Side-chain swaps in a nanobody against B9 domain-containing protein 1

The target is B9 domain-containing protein 1 from Apocrita, possibly a single domain of it. The binder is a nanobody of 117 residues, numbered sequentially along its chain rather than by an antibody scheme.

Target sequence: MSSGEFYVCVTGSIEYGLFYEIDNAYCKYRYHFGDDWSIVAGIEEGITQMCKCSNDARRLAVWNFPVDVTFKSMNPYGWPQIVLSIYGLDVFGHDIVKGYGVCRLPLTSGRHEKEISVYVPESSSKLQQFAAWLTGRRPELIEPSILASGSGRELTRMRAQGSITMTFNIVLKDFYKLGYDNGERDKYTMTH

Starting design: QVQLQESGGGLVQAGGSLRLSCAASGSTFRLNVMGWYRQAPGKQRELVAVIALVTPLYADSVKGRFTISRDNAKNTVYLQMDSLRPEDTAVYYCNAIYINGSVNEYWGQGTQVTVSS

The predicted pose of the binder on its target:
Amino acid sequence: MSSGEFYVCVTGSIEYGLFYEIDNAYCKYRYHFGDDWSIVAGIEEGITQMCKCSNDARRLAVWNFPVDVTFKSMNPYGWPQIVLSIYGLDVFGHDIVKGYGVCRLPLTSGRHEKEISVYVPESSSKLQQFAAWLTGRRPELIEPSILASGSGRELTRMRAQGSITMTFNIVLKDFYKLGYDNGERDKYTMTH
Amino acid sequence: QVQLQESGGGLVQAGGSLRLSCAASGSTFRLNVMGWYRQAPGKQRELVAVIALVTPLYADSVKGRFTISRDNAKNTVYLQMDSLRPEDTAVYYCNAIYINGSVNEYWGQGTQVTVSS
Repeated sequence: MSSGEFYVCVTGSIEYGLFYEIDNAYCKYRYHFGDDWSIVAGIEEGITQMCKCSNDARRLAVWNFPVDVTFKSMNPYGWPQIVLSIYGLDVFGHDIVKGYGVCRLPLTSGRHEKEISVYVPESSSKLQQFAAWLTGRRPELIEPSILASGSGRELTRMRAQGSITMTFNIVLKDFYKLGYDNGERDKYTMTH
Repeated sequence: QVQLQESGGGLVQAGGSLRLSCAASGSTFRLNVMGWYRQAPGKQRELVAVIALVTPLYADSVKGRFTISRDNAKNTVYLQMDSLRPEDTAVYYCNAIYINGSVNEYWGQGTQVTVSS
């Protein structure tokens, strides 16, 4: 069976986050994808505005931040993931990482709503947490790729922090025509 | 408009259990966040638990004893309260949030939970 190029067209939104004890938050995102994938249009990474977690809606940060990207590949292996980093302010006003989340982009065309669990690094001692708080250093990239692998928590001692809800609108072009599955692609037909 | 109706409150002995339910009516849309707050006499209303689509958040005082869940098809949220203590005595309020460009917040009338020693 020959392989050819297919496209994954993604539009969506980083809607809102629900977090423990965060007064102000913004979100950074970027995509992680396999070596045979490339971005052919849109935006690979971005940063939302700072959002106040409202007194009236406690612990809710609403961004409604649009995302738009188109991928190309010849190989379904390495399917793109969005990696999210949540930032807030420490007591001295420095930006610090409050948590990480990862979500594989939906595999099927259509509208999807995904709730992405957010975890925060928890140092192995309170001294490490205190030291990180005091320095305000650029957040250590505890490698968003570890989260993208789906199993970083046990190695880095992560604590649940909340969630981020995203919507995606996915269009697969030429994917089913390439025979990547056993011929079960044509499950729905609109007549008009 | 959206109306929240709580049920399941009452009197229970310490160590016992109760299950609260809250159904939302008057809405054709899914509520983004649902949850429970409580207010004891002379105290401020406090968060007990909230849930977005699937991920819950709990107040520290109830972690491990209370479980929040929701049925999205019915726009209904539940609070399973186990190992109840007298300090859990309060009026429990259902809360729901709908986001459509602005934040719309709804409250139930509350249901009394009383835990006797």

At the start, the nanobody's CDR2 lies along a target strand, with binder Leu53, Val54 and Thr55 each making a backbone hydrogen bond to target Glu115. Binder Val50 and Leu57 cover target Leu18, and Leu57 also reaches Phe19 and Tyr20. From CDR1, Arg30 forms a salt bridge with target Glu113 and Asn32 rests on target Tyr16. The CDR3 residues Ile97 and Ile99 share a patch made of the target's Tyr16, Ala57, Leu60 and Val62, while framework Leu47 and Lys63 meet target Arg59 and Tyr20, respectively.

Every structure and effect described here comes from computer prediction, with nothing measured. Each step is compared with the working design, the highest-ranking sequence up to that point.

Step 1. Serine in place of Ala52 and histidine in place of Tyr58, both in CDR2, give a predicted loss. Ala52 only grazes the target's Tyr16, Leu18, Glu115 and Ser163, and binder Tyr58 brushes target Tyr20. The variant cannot be placed reliably, so its contacts are unknown. A hydroxyl may be unwelcome in the partly nonpolar space around position 52, but either swap could be responsible. Both are dropped.

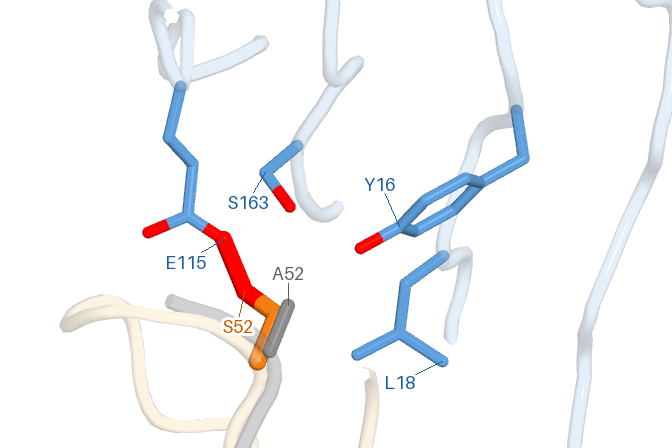
Serine in place of Ala52 near target Tyr16, Leu18, Glu115 and Ser163, with the old side chain gray, the new one orange and target residues blue. Only one of the repeated predictions is pictured each time, with dashes for its possible hydrogen bonds; some don't hold up in repeat predictions, and the text doesn't count them.

Step 2. With tyrosine in place of Arg30 in CDR1, the design ranks lower. Arginine pairs its positive charge with target Glu113, which a neutral tyrosine cannot do. No dependable arrangement emerges for the variant, but the missing salt bridge is a reasonable explanation. Arg30 stays.

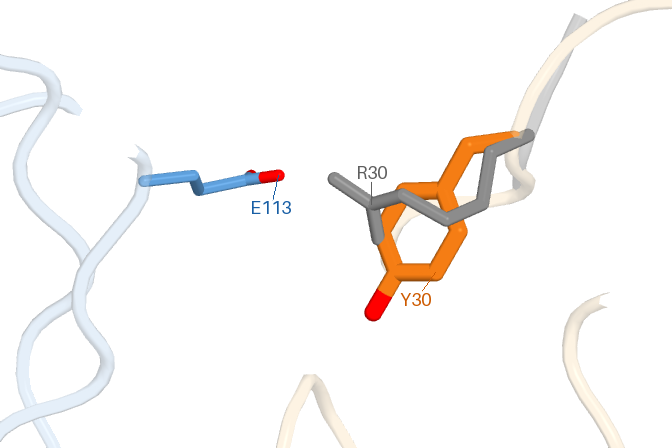
Tyrosine in place of Arg30 beside target Glu113, with the variant laid onto the earlier design's pose.

Step 3. Valine in place of Thr55 in CDR2 leaves the ranking essentially unchanged. Valine has threonine's shape with a methyl replacing the hydroxyl. It keeps the backbone hydrogen bond to target Glu115 and the contact with Ser163, and also leans against Glu115. Elsewhere, binder Tyr37 takes over from Ile97 at target Ala57, binder Ala59 meets target Tyr20, and binder Asp60 approaches the similarly negative target Glu21. The hydroxyl appears dispensable, but the swap is not adopted.

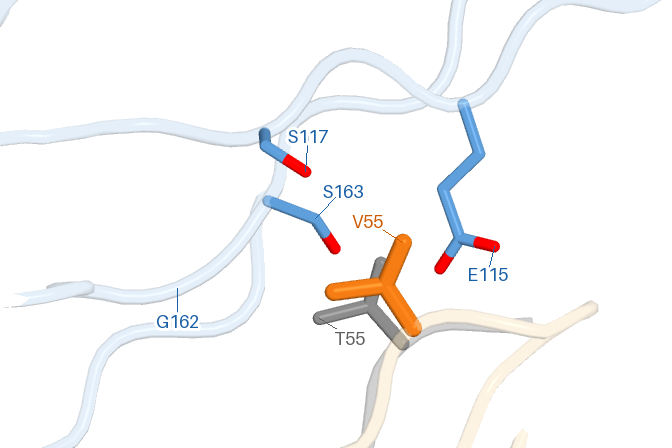
Valine in place of Thr55, with target Glu115, Ser117, Gly162 and Ser163.

Step 4. Isoleucine in place of Ala52 in CDR2 is predicted to destabilize the complex greatly. Alanine's methyl sits just within reach of target Tyr16, Leu18, Glu115 and Ser163, and the isoleucine variant finds no convincing fit. A branched side chain probably crowds this space and keeps CDR2 from settling against the strand. Light contact need not mean spare room. Alanine is retained.

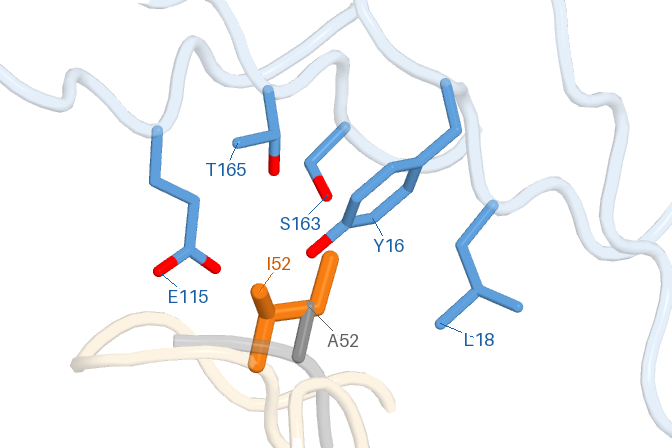
Isoleucine in place of Ala52 among target Tyr16, Leu18, Glu115, Ser163 and Thr165.

Step 5. Leucine in place of Arg30 in CDR1, together with phenylalanine in place of Leu57 in CDR2, produces a large predicted loss. The first removes the charge that pairs with target Glu113. The second puts a rigid ring where leucine fits against target Leu18, Phe19 and Tyr20. The variant's position is too uncertain to read, and the harm cannot be divided between the swaps. Neither is kept.

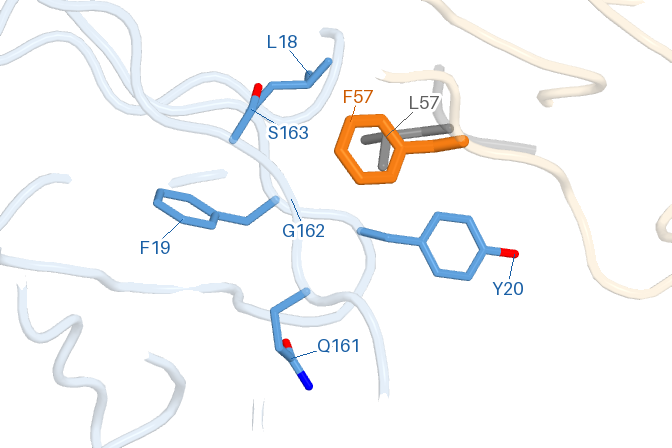
Phenylalanine in place of Leu57, near target Leu18, Phe19 and Tyr20.

Step 6. Isoleucine in place of Leu53 and valine in place of Thr55, both in CDR2, yield a predicted gain. Both positions keep their backbone hydrogen bonds to target Glu115. Ile53 extends leucine's contact with Glu115 to Glu113, and Val55 touches Glu115 as well as Ser163, although binder Ile97 leaves target Ala57. Side chains that branch next to the backbone favor an extended shape, which may suit binding along a strand. Val55 alone was neutral, so Ile53 probably makes the difference, by itself or in concert with it. Both enter the working design.

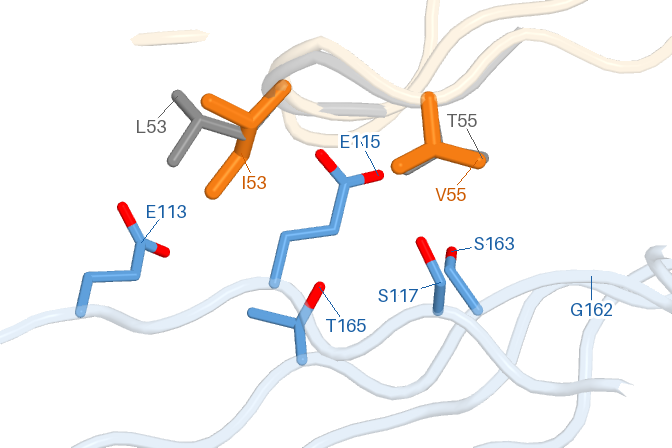
Isoleucine in place of Leu53 and valine in place of Thr55, with target Glu113, Glu115, Ser117 and Ser163.

Step 7. The design with tyrosine in place of Arg30 in CDR1 and isoleucine in place of Leu57 in CDR2 ranks far lower. The model cannot settle on a placement. Tyrosine again gives up the charge facing target Glu113, and isoleucine shifts the branch point of the side chain lying on target Leu18, Phe19 and Tyr20. The drop exceeds that of step 2, hinting at a cost for Ile57, though the working design has changed since then. Both are discarded.

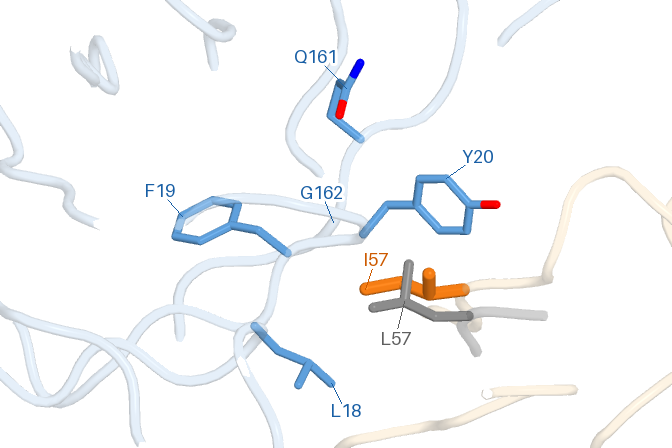
Isoleucine in place of Leu57, beside target Leu18, Phe19 and Tyr20.

Step 8. Asparagine in place of Ile97 and aspartate in place of Glu105, both in CDR3, make the design much less likely to bind, by the model. Ile97 rests against target Leu60, while Glu105 has no consistent partner. A polar amide against a leucine is a plausible liability, but the variant has no trustworthy placement and neither swap is isolated. The working design stands.

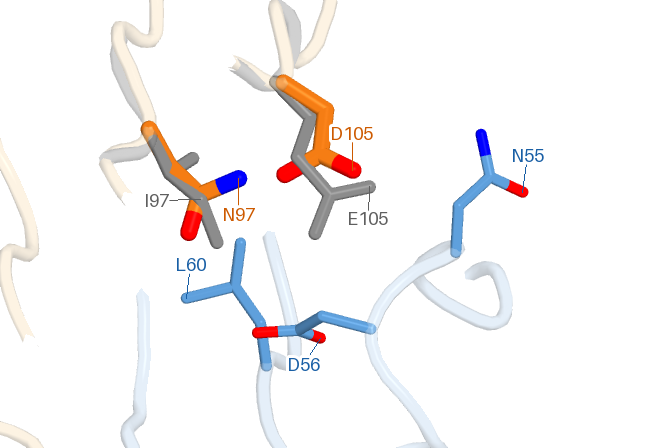
Asparagine in place of Ile97 and aspartate in place of Glu105 near target Asn55, Asp56 and Leu60, with the variant laid onto the earlier design's pose.

Step 9. Proline in place of Leu31 and isoleucine in place of Val33, both in CDR1, are predicted to stabilize the complex. Position 31 makes no lasting target contact with either residue. Val33 touches target Leu18, whereas the longer Ile33 reaches target Tyr16 and Leu60, and binder Lys63 picks up contact with target Tyr20. Better coverage of the hydrophobic strand face could explain the gain, as could a loop stiffened by proline. The two are carried forward together.

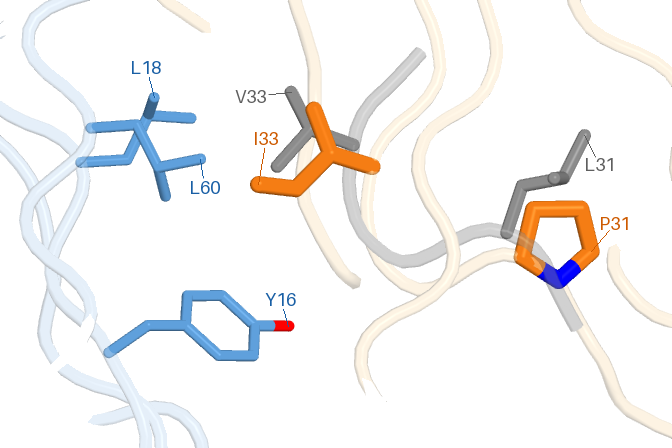
Proline in place of Leu31 and isoleucine in place of Val33, with target Tyr16, Leu18 and Leu60.

Step 10. Proline in place of Ile53 and leucine in place of Val54, both in CDR2, bring a steep predicted loss. Leu54 preserves its backbone hydrogen bond to target Glu115, but Pro53 loses its own, leaves Glu113 and only skims Glu115. Proline has no backbone NH to donate, making it the likelier cause. Binder Tyr37 gains a hydrogen bond to the backbone of target Ala57, while binder Lys63 and Ile99 lose target Tyr20 and Val62, respectively. The pair is set aside.

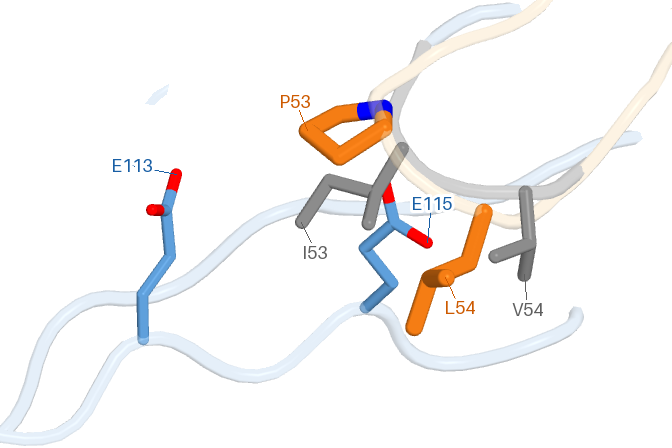
Proline in place of Ile53 and leucine in place of Val54, next to target Glu113 and Glu115.

Step 11. With glutamine in place of Ile33 in CDR1 and leucine in place of Ile97 in CDR3, the ranking falls sharply. Ile33 lies against target Tyr16 and Leu60, while Ile97 now only brushes target Arg58 and Leu60. The variant's docking is unresolved. A polar group on that hydrophobic face may be costly, though the reshaped side chain at 97 could also matter. Both isoleucines remain.

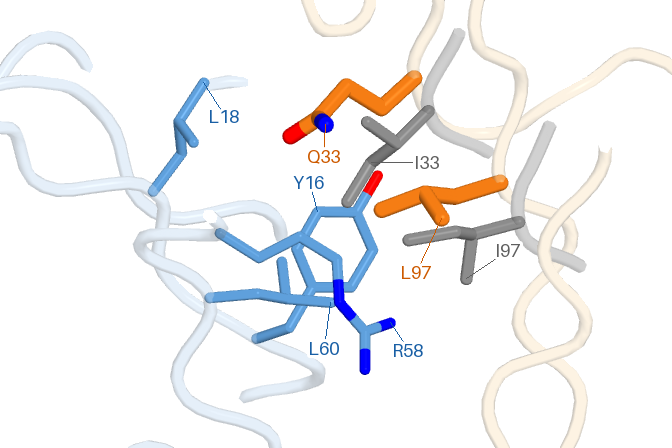
Glutamine in place of Ile33 and leucine in place of Ile97, with target Tyr16, Leu18, Arg58 and Leu60.

Step 12. Leucine in place of Val55 and glutamine in place of Leu57, both in CDR2, rank lower. Leu55 holds on to target Glu115 but loses Ser163. Gln57 still meets target Leu18 and Tyr20 and adds a hydrogen bond to the Leu18 backbone, but gives up Phe19. The salt bridge from binder Arg30 and the contact from Lys63 also disappear. The new hydrogen bond apparently cannot offset these losses, and neither swap is taken up.

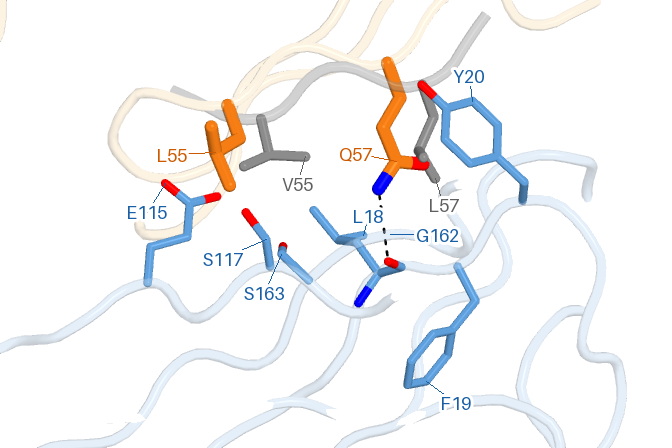
Leucine in place of Val55 and glutamine in place of Leu57, with target Leu18, Phe19, Tyr20, Glu115 and Ser163.

Step 13. Isoleucine in place of Val55 with tyrosine in place of Leu57, both in CDR2, is less likely to bind, by the model. Ile55 keeps its hold on target Glu115 and trades Ser163 for Ser117. Tyr57 touches only target Tyr20, abandoning Leu18 and Phe19, and binder Lys63 loses Tyr20. The ring may be too bulky for leucine's seat, although this pair alone cannot establish that. The working design is unchanged.

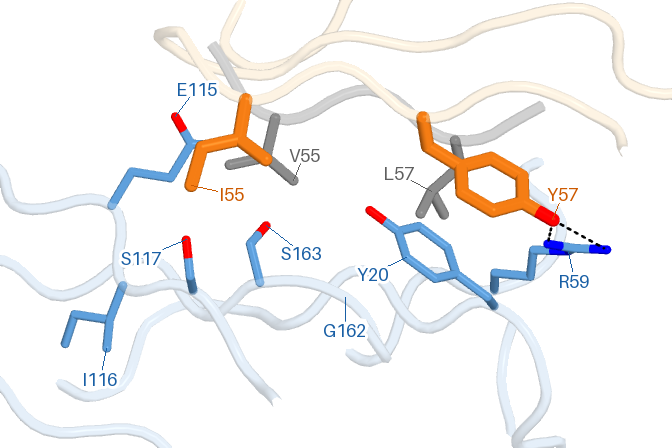
Isoleucine in place of Val55 and tyrosine in place of Leu57, with target Tyr20, Glu115, Ser117 and Ser163.

Step 14. Asparagine in place of Ile53 and glycine in place of Leu57, both in CDR2, are predicted to destabilize the complex severely. Asn53 keeps the backbone hydrogen bond to target Glu115 but none of isoleucine's snug contact with Glu113 and Glu115. Gly57, lacking a side chain, retains only a faint touch on target Tyr20. Binder Arg30, Asn32 and Lys63 lose their partners, while Tyr37 and Val103 find new ones. Backbone bonding seems insufficient without the surrounding nonpolar side chains. Both swaps are dropped.

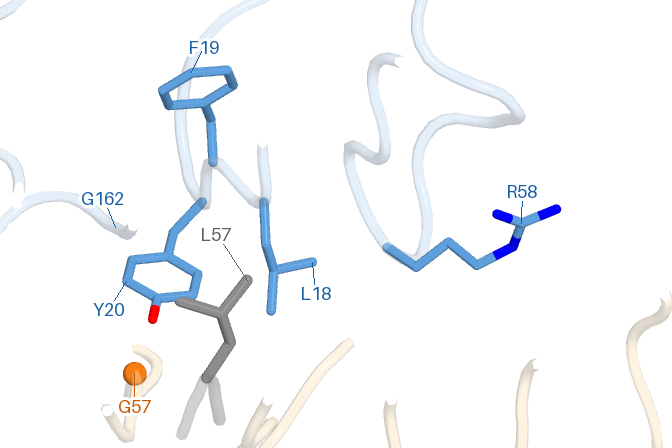
Glycine in place of Leu57, near target Leu18, Phe19 and Tyr20.

Step 15. Isoleucine in place of Val55 in CDR2, now alone, gives a predicted gain. It retains valine's backbone hydrogen bond to target Glu115 and its contacts with Glu115 and Ser163, and adds Ser117. Binder Ala52 also settles against target Tyr16. The extra carbon appears to extend the fit while preserving the branch beside the backbone, which leucine lacks. Since step 13 differs only by Tyr57, that loss can now be attributed to the tyrosine. Ile55 joins the working design.

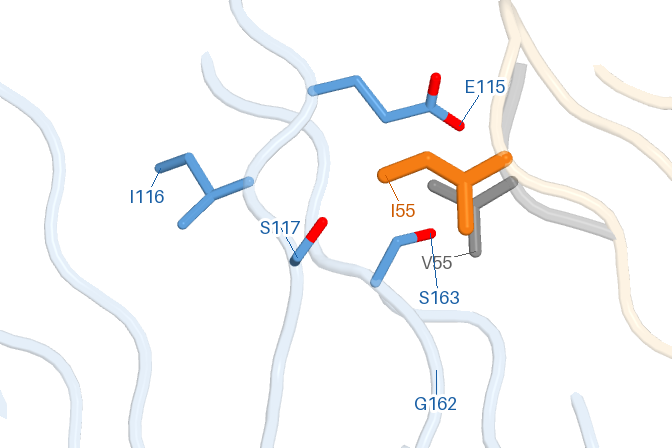
Isoleucine in place of Val55, with target Glu115, Ser117 and Ser163.

Step 16. Threonine in place of Ile51 in CDR2 ranks far lower. Either residue merely grazes target Leu18, and the only new contact is between binder Glu105 and target Arg58, so the contacts do not explain the result. Isoleucine may support the loop from within the nanobody. It stays.

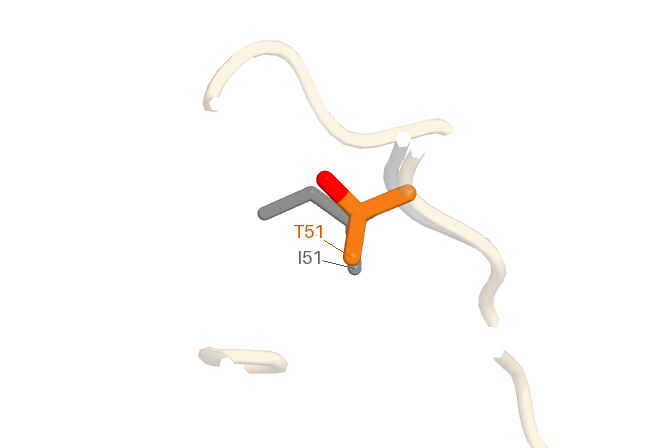
Threonine in place of Ile51, with no target residue close enough to be drawn.

The best design overall comes from step 15 and differs from the start by Pro31, Ile33, Ile53 and Ile55. It ranks far higher than the starting design, and its predicted interface is moderately confident.

Final design: QVQLQESGGGLVQAGGSLRLSCAASGSTFRPNIMGWYRQAPGKQRELVAVIAIVIPLYADSVKGRFTISRDNAKNTVYLQMDSLRPEDTAVYYCNAIYINGSVNEYWGQGTQVTVSS

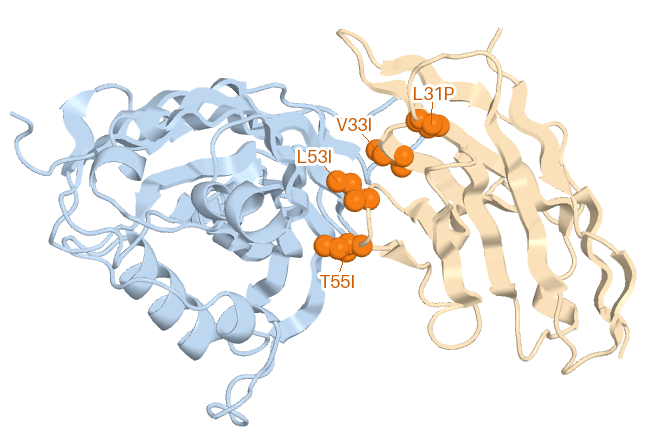
The whole final complex, with the target pale blue, the binder pale orange and side chains that differ from the start as orange spheres.

For this target, the predictions favor a CDR2 whose positions 53 to 55 make backbone hydrogen bonds to target Glu115, with isoleucine at 53 and 55 spreading contact to target Glu113, Ser117 and Ser163. Binder position 52 is best left as a small alanine, and 51 as isoleucine. Leucine is preferred at binder position 57, against target Leu18, Phe19 and Tyr20: every design replacing it ranks lower, though each carries a second swap. Binder Arg30 supplies a positive charge for target Glu113, and the hydrophobic face of target Tyr16, Leu18, Leu60 and Val62 is covered by binder Ile33, Ile97, Ile99 and Val103.

The predictions argue against losing the charge at binder position 30, adding bulk at 52, or placing threonine at 51 or tyrosine at 57. With less certainty, because the swaps came in pairs, they also disfavor proline at 53 and polar side chains at 33, 53 and 97. Binder Asp60 and Glu105 end up near the negative charges of target Glu21 and Asp56, respectively, and whether relieving that repulsion would help remains untested.